Target, a DRBM domain-containing protein from Fistulina hepatica ATCC 64428 (possibly one domain of it): MNNQHIDGSVRLNNYLQAKNRLNALNYEQYMEGPRNAPTWTVRVKIDGVVLGSASGRQIHIARDLAANQALETLIQAWGY

Starting antibody Fv: VH: QVQLQQPGAELVQPGTSVRLSCKASGYLFFLYLMHWVKQRPGQGLEWIGEIDPFDGKTNYNEKFKTKATLTVDKSSSTAYMQLSSLTSEDSAVYYCTRSLQSEPYFRYWGQGTLVTVSA VL: DIQMTQSPASLSASVGETVTITCRASGNINNRVAWYQQKQGKSPQLLVYNANKLADGVPSRFSGSESGTQYSLKINSLQPEDFGSYYCQHYYNLPLTFGSGTKLELK

Structure prediction before any mutation:
């Protein structure tokens, strides 16, 4: 099984730090699904609002995917 | 669909203050700047100022910095403009309008509130 | 502060004619210009942004162009719904300023 991840959590962190808004970042993580093969879900919150969500077998991959979703939304609204 | 709801009219007395509201829906309120624009009857458009709902930071046109105060209520997705010390020069339609932070052109506008200051 | 000098102030034209409205910026604004249409009693509506990009849903008979600090809005083959007021606006820096407007009337 091949897993793909991207450096989304680092990119989001750096972006928010550059905007002086890193303290608004929060991650929400939980397991769900079958007892013997749980799925991790990661939600990225900015000031309490979910801007990214992803699920998968590997929590770090889900985190990076969720972070990339949030980052895309923020760049569209706030710019580089 | 993005909507900016404003009351249609306000009748006010000279020397008083009024607070105009702009209720936003259909988008994440904290992501976009809110602007206010004045239009006197039969005349052009004047930019009053902007507010970032994320942190409440404002930038004002110098002409309006002692006349207008911009605030937001994030919990109700509502922007406010208070106009103080009203005179007949303040009689106008006031629009709220939303922009991206990096490119403040105005795709979405409220319907405008007609403020009439009567003696 | 950057001023937008809009001309003409008013313009009479017939359906089917082509008209051009101009704004001259008092300094370099790097194509950060939008154009708006306002029909009587209504909010402004975005036509063009970034000097020459047509907003979604705007008919292709509208076009924007630039030459130096002069910006133009062209309306080909006027339709009855095109009569109203037009404004340019720069967004290069603060304060944001609008042109004084052009009233386009049926001849």
């Amino acid at each position: 099984m091949n897993n793909q991840h991207i450096d989304g959590s680092v990119r989001l962190n750096n972006y928010l730090q550059a905007k002086n808004r890193l303290n608004a970042l929060n991650y929400e993580q939980y397991m769900e699904g079958p007892r013997n093969a749980p799925t991790w879900t990661v939600r990225v919150k900015i000031d309490g609002v979910v801007l990214g969500s992803a699920s998968g077998r590997q929590i770090h991959i889900a985190r990076d995917l969720a972070a990339n979703q949030a980052l895309e939304t923020l760049i569209q609204a706030w710019g580089y | 669909q993005v909507q900016l709801q404003q009351p249609g009219a306000e009748l006010v007395q000279p020397g008083t203050s009024v607070r105009l509201s702009c209720k936003a829906s259909g988008y994440l309120f904290f992501l976009y700047l809110m602007h206010w624009v004045k239009q006197r009857p039969g005349q052009g458009l004047e930019w009053i100022g902007e507010i970032d709902p994320f942190d409440g930071k404002t930038n004002y046109n110098e002409k309006f910095k002692t006349k207008a105060t911009l605030t937001v209520d994030k919990s109700s997705s509502t922007a406010y403009m208070q106009l103080s010390s009203l005179t007949s020069e303040d009689s106008a339609v006031y629009y709220c309008t939303r922009s991206l932070q990096s490119e403040p052109y105005f795709r979405y506008w409220g319907q405008g509130t007609l403020v009439t200051v009567s003696a | 502060d950057i001023q937008m000098t809009q001309s003409p102030a008013s313009l009479s034209a017939s359906v089917g004619e082509t008209v051009t409205i101009t704004c001259r910026a008092s300094g370099n604004i790097n194509n950060r210009v939008a154009w708006y249409q306002q029909k009587q009693g209504k909010s402004p509506q975005l036509l063009v942004y970034n000097a020459n990009k047509l907003a979604d849903g705007v008919p292709s008979r509208f076009s924007g162009s630039e030459s130096g600090t002069q910006y133009s809005l062209k309306i080909n083959s006027l339709q009855p719904e095109d009569f109203g007021s037009y404004y340019c606006q720069h967004y290069y820096n603060l304060p944001l300023t609008f042109g004084s407007g052009t009233k386009l009337e049926l001849k």

The site combines a helical stretch near the target's C-terminus (Thr73 to Trp78), strand residues Ile46, Val49 and Leu51, loop residue Asp47, and Arg21 and Ala24 on another helix. The starting antibody meets it through the heavy chain. Antibody residues are labeled by chain and numbered sequentially along it, and unlabeled residues are the target's. Structures here are computed rather than measured, and every verdict on binding is a prediction from the modeled interface.

The first mutant is heavy Y32W, in CDR-H1, where the tyrosine rests against Ala77. Relative to the starting design, predicted binding is about unchanged. The tryptophan also rests on Ala77, while heavy Phe30 loses touch with Ile46 and Trp78. The larger ring seems to be tolerated without finding a new partner, and the mutation is not kept.

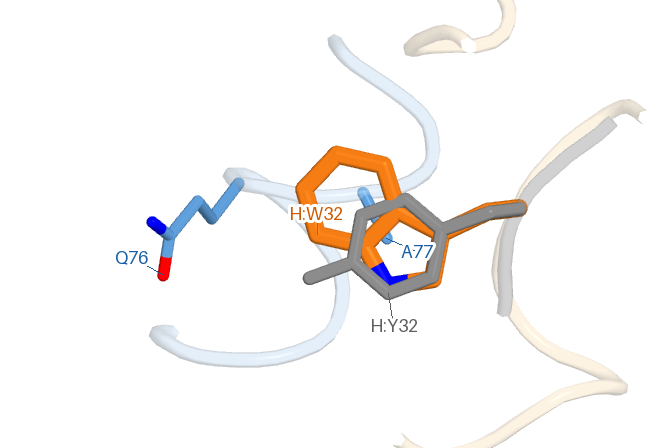
Heavy Y32W beside target Gln76 and Ala77, with the old side chain gray, the new one orange and target residues blue. Here and below, any dashes link polar atoms that lie close in one sampled model; the description keeps to bonds found in a majority of the models.

Heavy L31I changes a CDR-H1 leucine that packs against Ala77 and Trp78 and hydrogen-bonds to Trp78 through its backbone. For this variant, the predicted affinity declines. No reliable bound structure emerges, so the reason is a guess: isoleucine branches closer to the backbone and may fit poorly where the chain approaches the helix. Leucine stays.

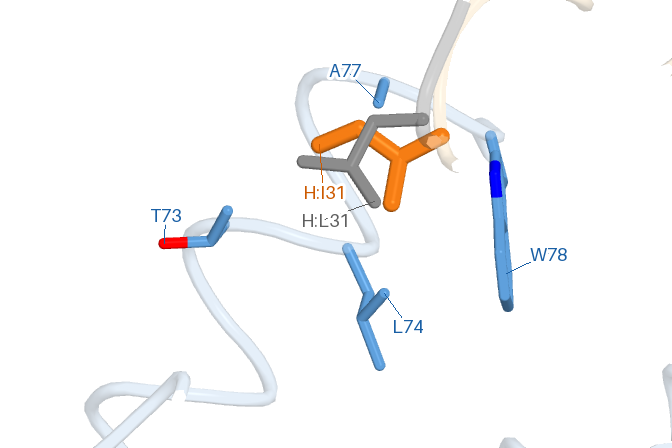
Heavy L31I with target Thr73, Leu74, Ala77 and Trp78.

Heavy K57N replaces a CDR-H2 lysine that has no consistent contact with the target. For modeled binding, the mutation is essentially neutral. Asparagine finds no lasting partner either, so the charge probably matters little this far from the site. The starting design remains the reference.

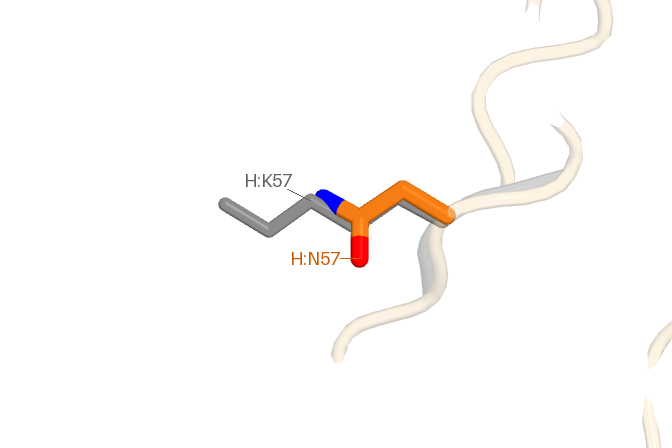
Heavy K57N, with no target residue near enough to draw.

Heavy L100Q alters a CDR-H3 leucine that only grazes Gln76 and Ala77. With this mutation applied, binding is predicted to go up sharply. The glutamine settles against Ala77. Elsewhere, heavy Phe54 trades Ala24 for Ile46 and Asp47, and heavy Phe30 leaves Trp78. A flexible polar side chain may suit the end of a helix better than a poorly buried leucine, though the wider repacking could also contribute. This becomes the best design so far, and L100Q is carried forward.

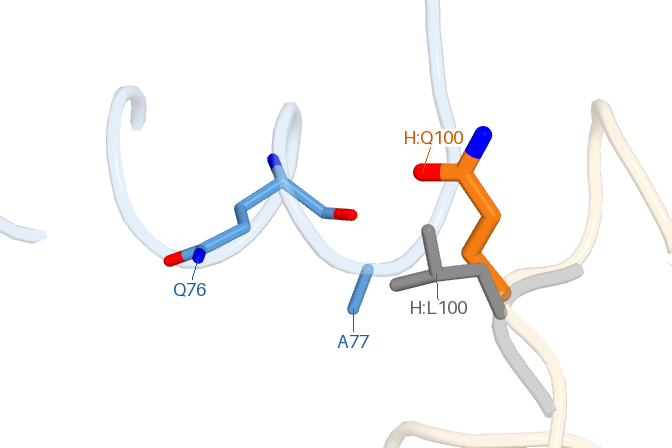
Heavy L100Q next to target Gln76 and Ala77.

Heavy D52Y swaps out a CDR-H2 aspartate that forms a salt bridge with Arg21. In this variant, the modeled interaction is greatly weakened, and the antibody has no dependable placement on the target. Tyrosine removes the negative charge and adds a bulky ring, either of which could disrupt the pairing with the arginine. The aspartate is retained.

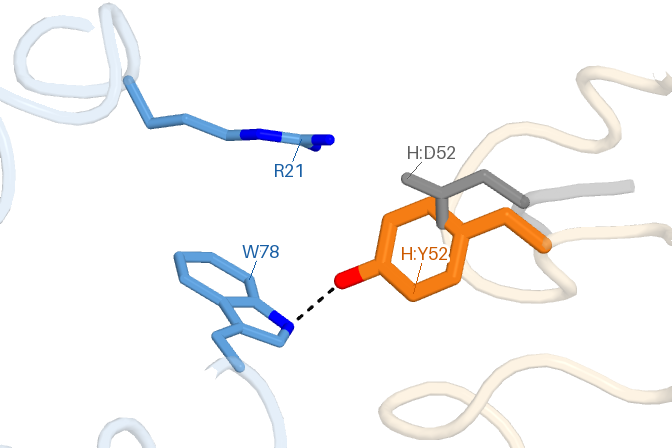
Heavy D52Y with target Arg21 and Trp78.

Heavy D55S changes the other CDR-H2 aspartate paired with Arg21. Relative to the best design so far, predicted binding deteriorates severely. Again the bound arrangement is uncertain. Serine is too small to make crowding likely, which points to the lost charge and suggests that heavy Asp52 alone is not enough. The mutation is dropped.

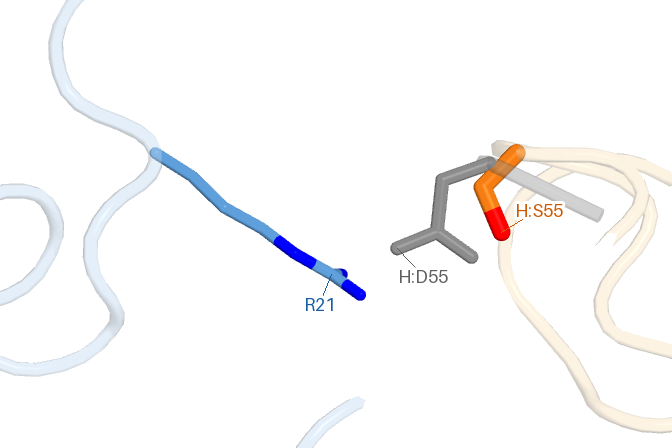
Heavy D55S near target Arg21.

Heavy F54W enlarges the ring between those aspartates, which lies against Arg21, Ile46, Asp47 and Trp78. For this mutant, the computed affinity declines. Tryptophan keeps those contacts and adds Ala24, but the salt bridge from heavy Asp55 to Arg21 disappears. The extra bulk probably disturbs a charge pair worth more than the added packing. Phenylalanine stays.

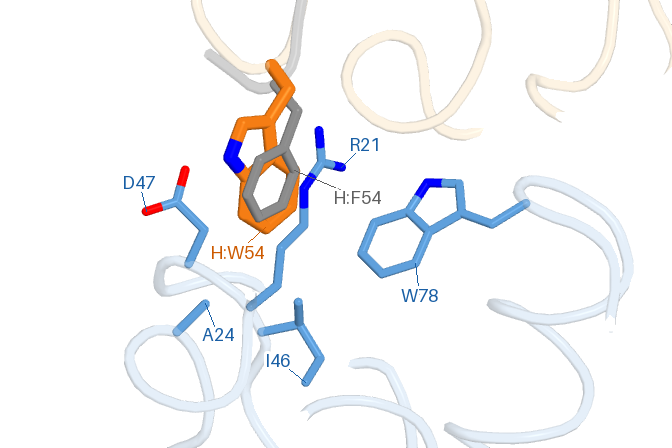
Heavy F54W among target Arg21, Ala24, Ile46, Asp47 and Trp78.

Heavy F54L puts a smaller, aliphatic side chain into the same patch of Arg21, Ile46, Asp47 and Trp78. For predicted binding, it is strongly detrimental. No trustworthy complex is available to inspect, but a flat aromatic face plausibly suits the arginine and tryptophan in a way that leucine cannot. It is not adopted.

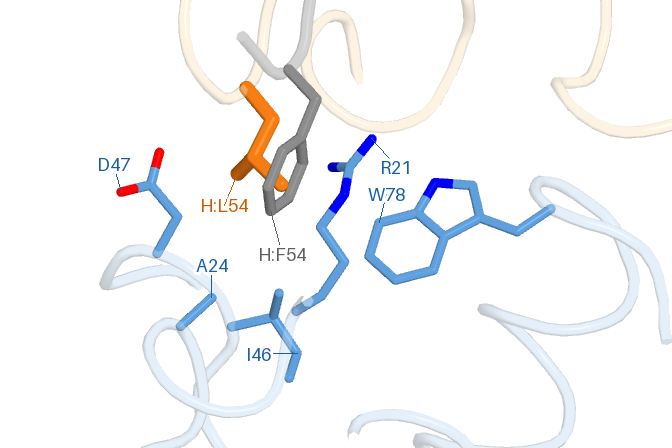
Heavy F54L with target Arg21, Ala24, Ile46, Asp47 and Trp78.

Heavy L31G removes a side chain that now touches Leu74, Ala77 and Trp78. With glycine here, binding is expected to go down steeply. The backbone hydrogen bond to Trp78 survives, but the leucine's packing is gone. Heavy Leu28 and heavy Phe30 pick up contacts, while heavy Phe54 leaves Ile46, heavy Gln100 leaves Ala77, and heavy Gln101 loses its backbone hydrogen bond to Ala77. The leucine appears to anchor the neighboring loops as well as its own, and it stays.

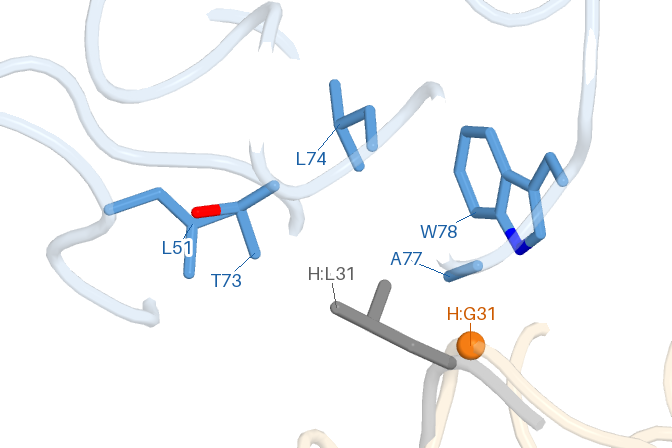
Heavy L31G with target Leu51, Thr73, Leu74, Ala77 and Trp78.

Heavy Y32F takes the hydroxyl off the ring that rests on Ala77. In this variant, the predicted interaction is much weaker. Phenylalanine still touches Ala77, and heavy Phe54 even regains Ala24, so the contacts do not explain the loss. A polar group on the ring may matter, although the tyrosine shows no hydrogen bond to the target. The mutation is set aside.

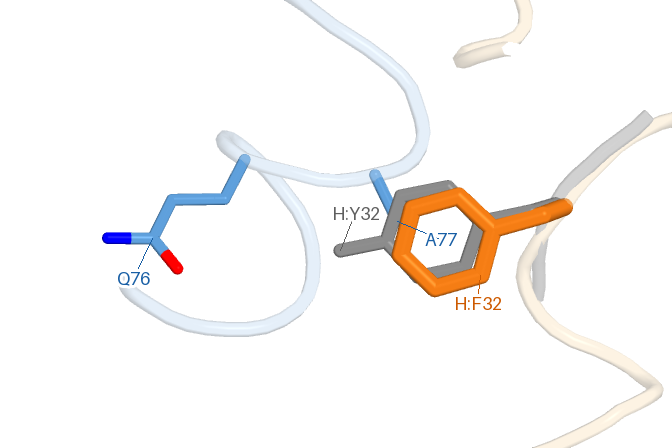
Heavy Y32F beside target Gln76 and Ala77.

Heavy F30I replaces a CDR-H1 phenylalanine that, in the best design so far, packs against Val49. Relative to that design, modeled binding deteriorates markedly. Isoleucine still reaches Val49, but heavy Gln100 comes away from Ala77. Hydrophobic contact alone seems insufficient, and the ring's shape may help seat the whole antibody. Phenylalanine is retained.

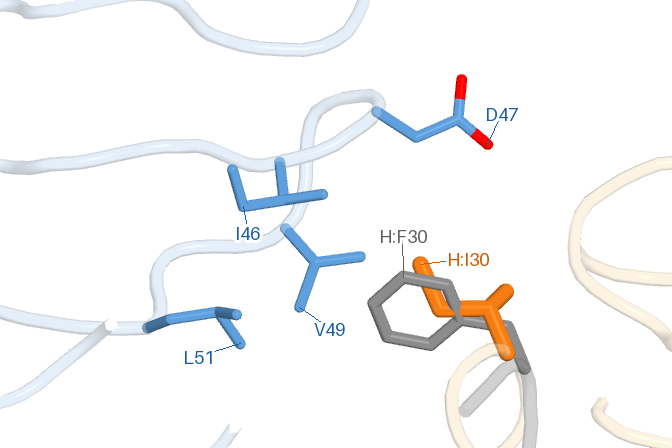
Heavy F30I facing target Ile46, Asp47, Val49 and Leu51.

Heavy F30G strips that side chain away from Val49 altogether. For this variant, the predicted affinity falls a long way. Glycine makes no steady contact, and heavy Gln100 exchanges its packing on Ala77 for a hydrogen bond to the Gln76 backbone. That bond apparently cannot make up for uncovering the hydrophobic strand, and the mutant is discarded.

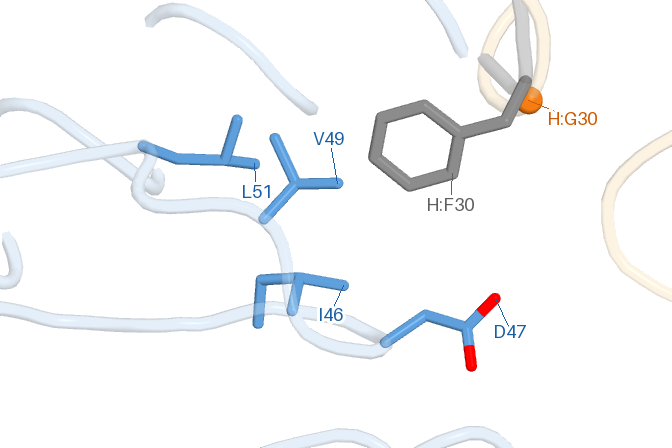
Heavy F30G with target Ile46, Asp47, Val49 and Leu51.

Heavy Y32W returns, now alongside heavy Gln100, again replacing the tyrosine that rests on Ala77. For predicted binding, the mutation is beneficial. Tryptophan spans both Gln76 and Ala77, while heavy Gln100 gains a hydrogen bond to the Gln76 backbone and packs against Trp78. The indole offers more surface and, unlike phenylalanine, retains a polar group. Since the same mutation was neutral with leucine at heavy position 100, the two positions seem to cooperate. The double mutant becomes the best design so far.

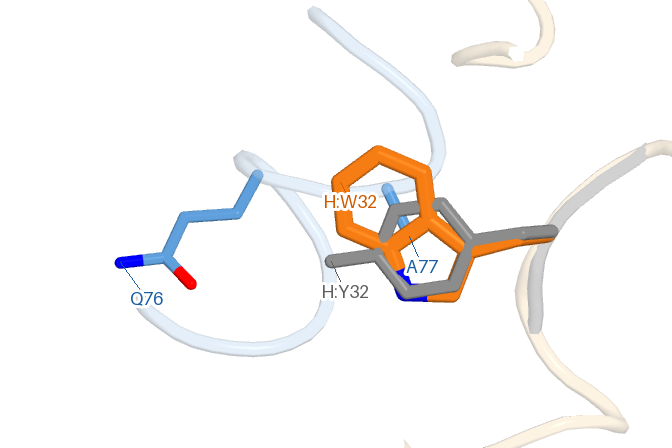
Heavy Y32W in the heavy L100Q background, with target Gln76 and Ala77.

Heavy L31M lengthens the side chain that, in this design, packs against Leu74 and Trp78. With methionine in place, binding is predicted to go down sharply. It touches Leu51, Thr73, Leu74 and Ala77 and keeps the backbone hydrogen bond, and the framework's heavy Lys74 forms a salt bridge with Asp47. However, neither the methionine nor heavy Gln100 packs on Trp78. A snug fit to that tryptophan probably counts for more than wider reach, so leucine stays.

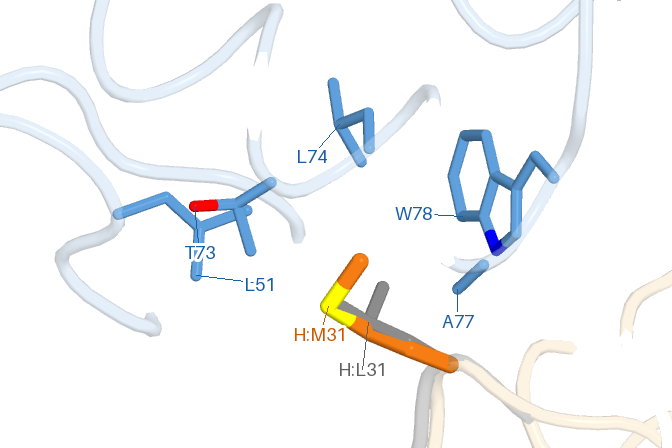
Heavy L31M among target Leu51, Thr73, Leu74, Ala77 and Trp78.

Heavy L31E puts a carboxylate in place of the same leucine against Leu74 and Trp78. In this variant, the computed interaction is greatly weakened, with no convincing bound structure. Burying a charge among these nonpolar side chains would likely cost hydration with little in return. The mutation is not kept.

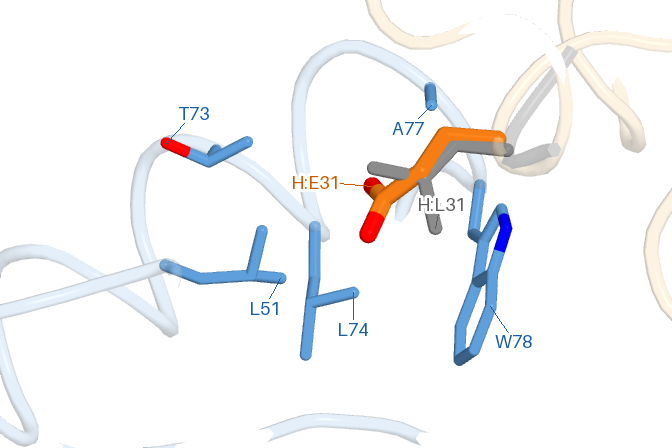
Heavy L31E laid onto the earlier design's pose, with target Leu51, Thr73, Leu74, Ala77 and Trp78.

Heavy F30W enlarges the ring that sits on Val49. Relative to the best design so far, predicted binding deteriorates severely. Tryptophan covers Ile46, Val49 and Leu51, and heavy Lys74 pairs with Asp47, but heavy Leu31 loses Leu74 and heavy Gln100 loses Trp78. The bigger ring may gain on the strands by shifting the antibody away from the helix. As the smaller replacements also fare badly, phenylalanine looks like the best fit tried and remains.

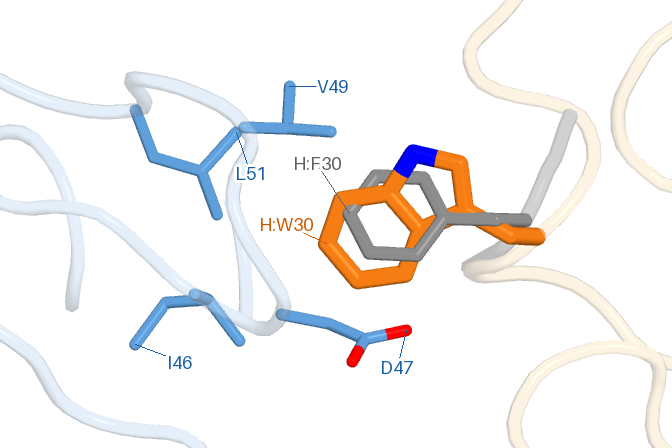
Heavy F30W against target Ile46, Asp47, Val49 and Leu51.

Heavy F54L is now made in the double mutant, where the phenylalanine still touches Arg21, Ile46, Asp47 and Trp78. Here the modeled affinity declines steeply. This time the contacts can be read: leucine keeps Arg21, Asp47 and Trp78 but misses Ile46, and heavy Lys74 again pairs with Asp47. Leucine seems to fill the patch less well than the ring in either background, and it is not adopted.

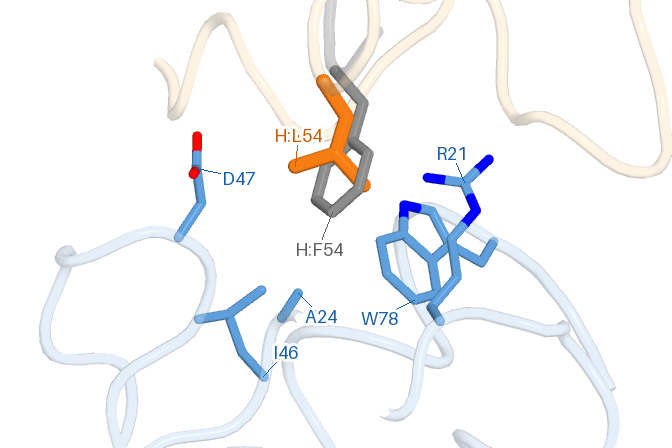
Heavy F54L in the double mutant, with target Arg21, Ala24, Ile46, Asp47 and Trp78.

Heavy D52Q substitutes a neutral amide for an aspartate salt-bridged to Arg21. For predicted binding, it is detrimental. The glutamine only brushes Arg21, heavy Gln101 gains a hydrogen bond to that arginine, and heavy Gln100 loses Trp78. Together with the tyrosine result, this suggests that the charge matters and that neutral hydrogen bonding is an incomplete substitute. The aspartate stays.

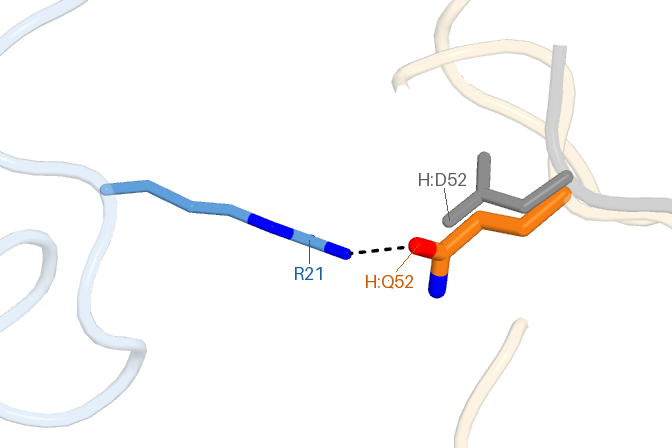
Heavy D52Q near target Arg21.

The best design overall carries heavy Y32W and heavy L100Q. It is predicted to bind far better than the start, with moderate confidence in the modeled interface.

Final sequence: VH: QVQLQQPGAELVQPGTSVRLSCKASGYLFFLWLMHWVKQRPGQGLEWIGEIDPFDGKTNYNEKFKTKATLTVDKSSSTAYMQLSSLTSEDSAVYYCTRSQQSEPYFRYWGQGTLVTVSA VL: DIQMTQSPASLSASVGETVTITCRASGNINNRVAWYQQKQGKSPQLLVYNANKLADGVPSRFSGSESGTQYSLKINSLQPEDFGSYYCQHYYNLPLTFGSGTKLELK

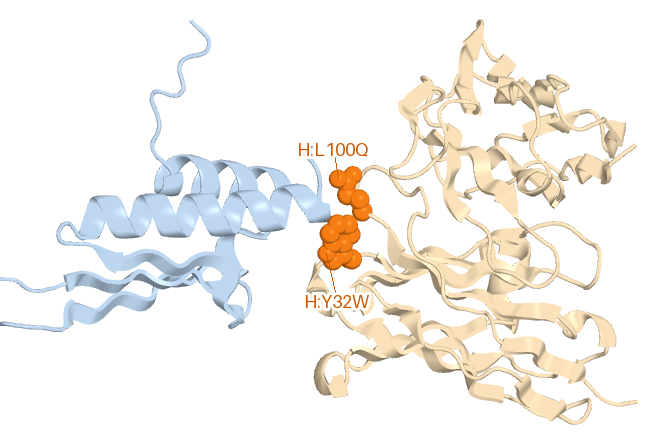
The final complex, with the target pale blue, the antibody pale orange and the side chains that differ from the start as orange spheres.

Against this target, the predictions favor a close hold on the end of the helix from Leu74 to Trp78. Heavy position 31 wants leucine, packed against Leu74 and Trp78 with a backbone hydrogen bond to the latter. Heavy Trp32 covers Gln76 and Ala77, and pays off alongside heavy Gln100, which bonds to the Gln76 backbone and packs on Ala77 and Trp78. Heavy Gln101 and heavy Ser102, neither of them varied, add hydrogen bonds to the backbones of Ala77 and Trp78. Arg21 is best met by aspartates at both heavy 52 and heavy 55, with phenylalanine between them at heavy 54. Another phenylalanine, at heavy 30, covers Val49. The light chain makes no contact.

The predictions argue against neutralizing either aspartate, resizing either phenylalanine, placing phenylalanine at heavy 32, or giving heavy 31 a beta-branched, longer, charged or absent side chain. Extra contacts are a poor guide: wider coverage of the strands and the salt bridge from heavy Lys74 to Asp47 both appear in mutants predicted to bind much less well, often with a looser hold on Trp78.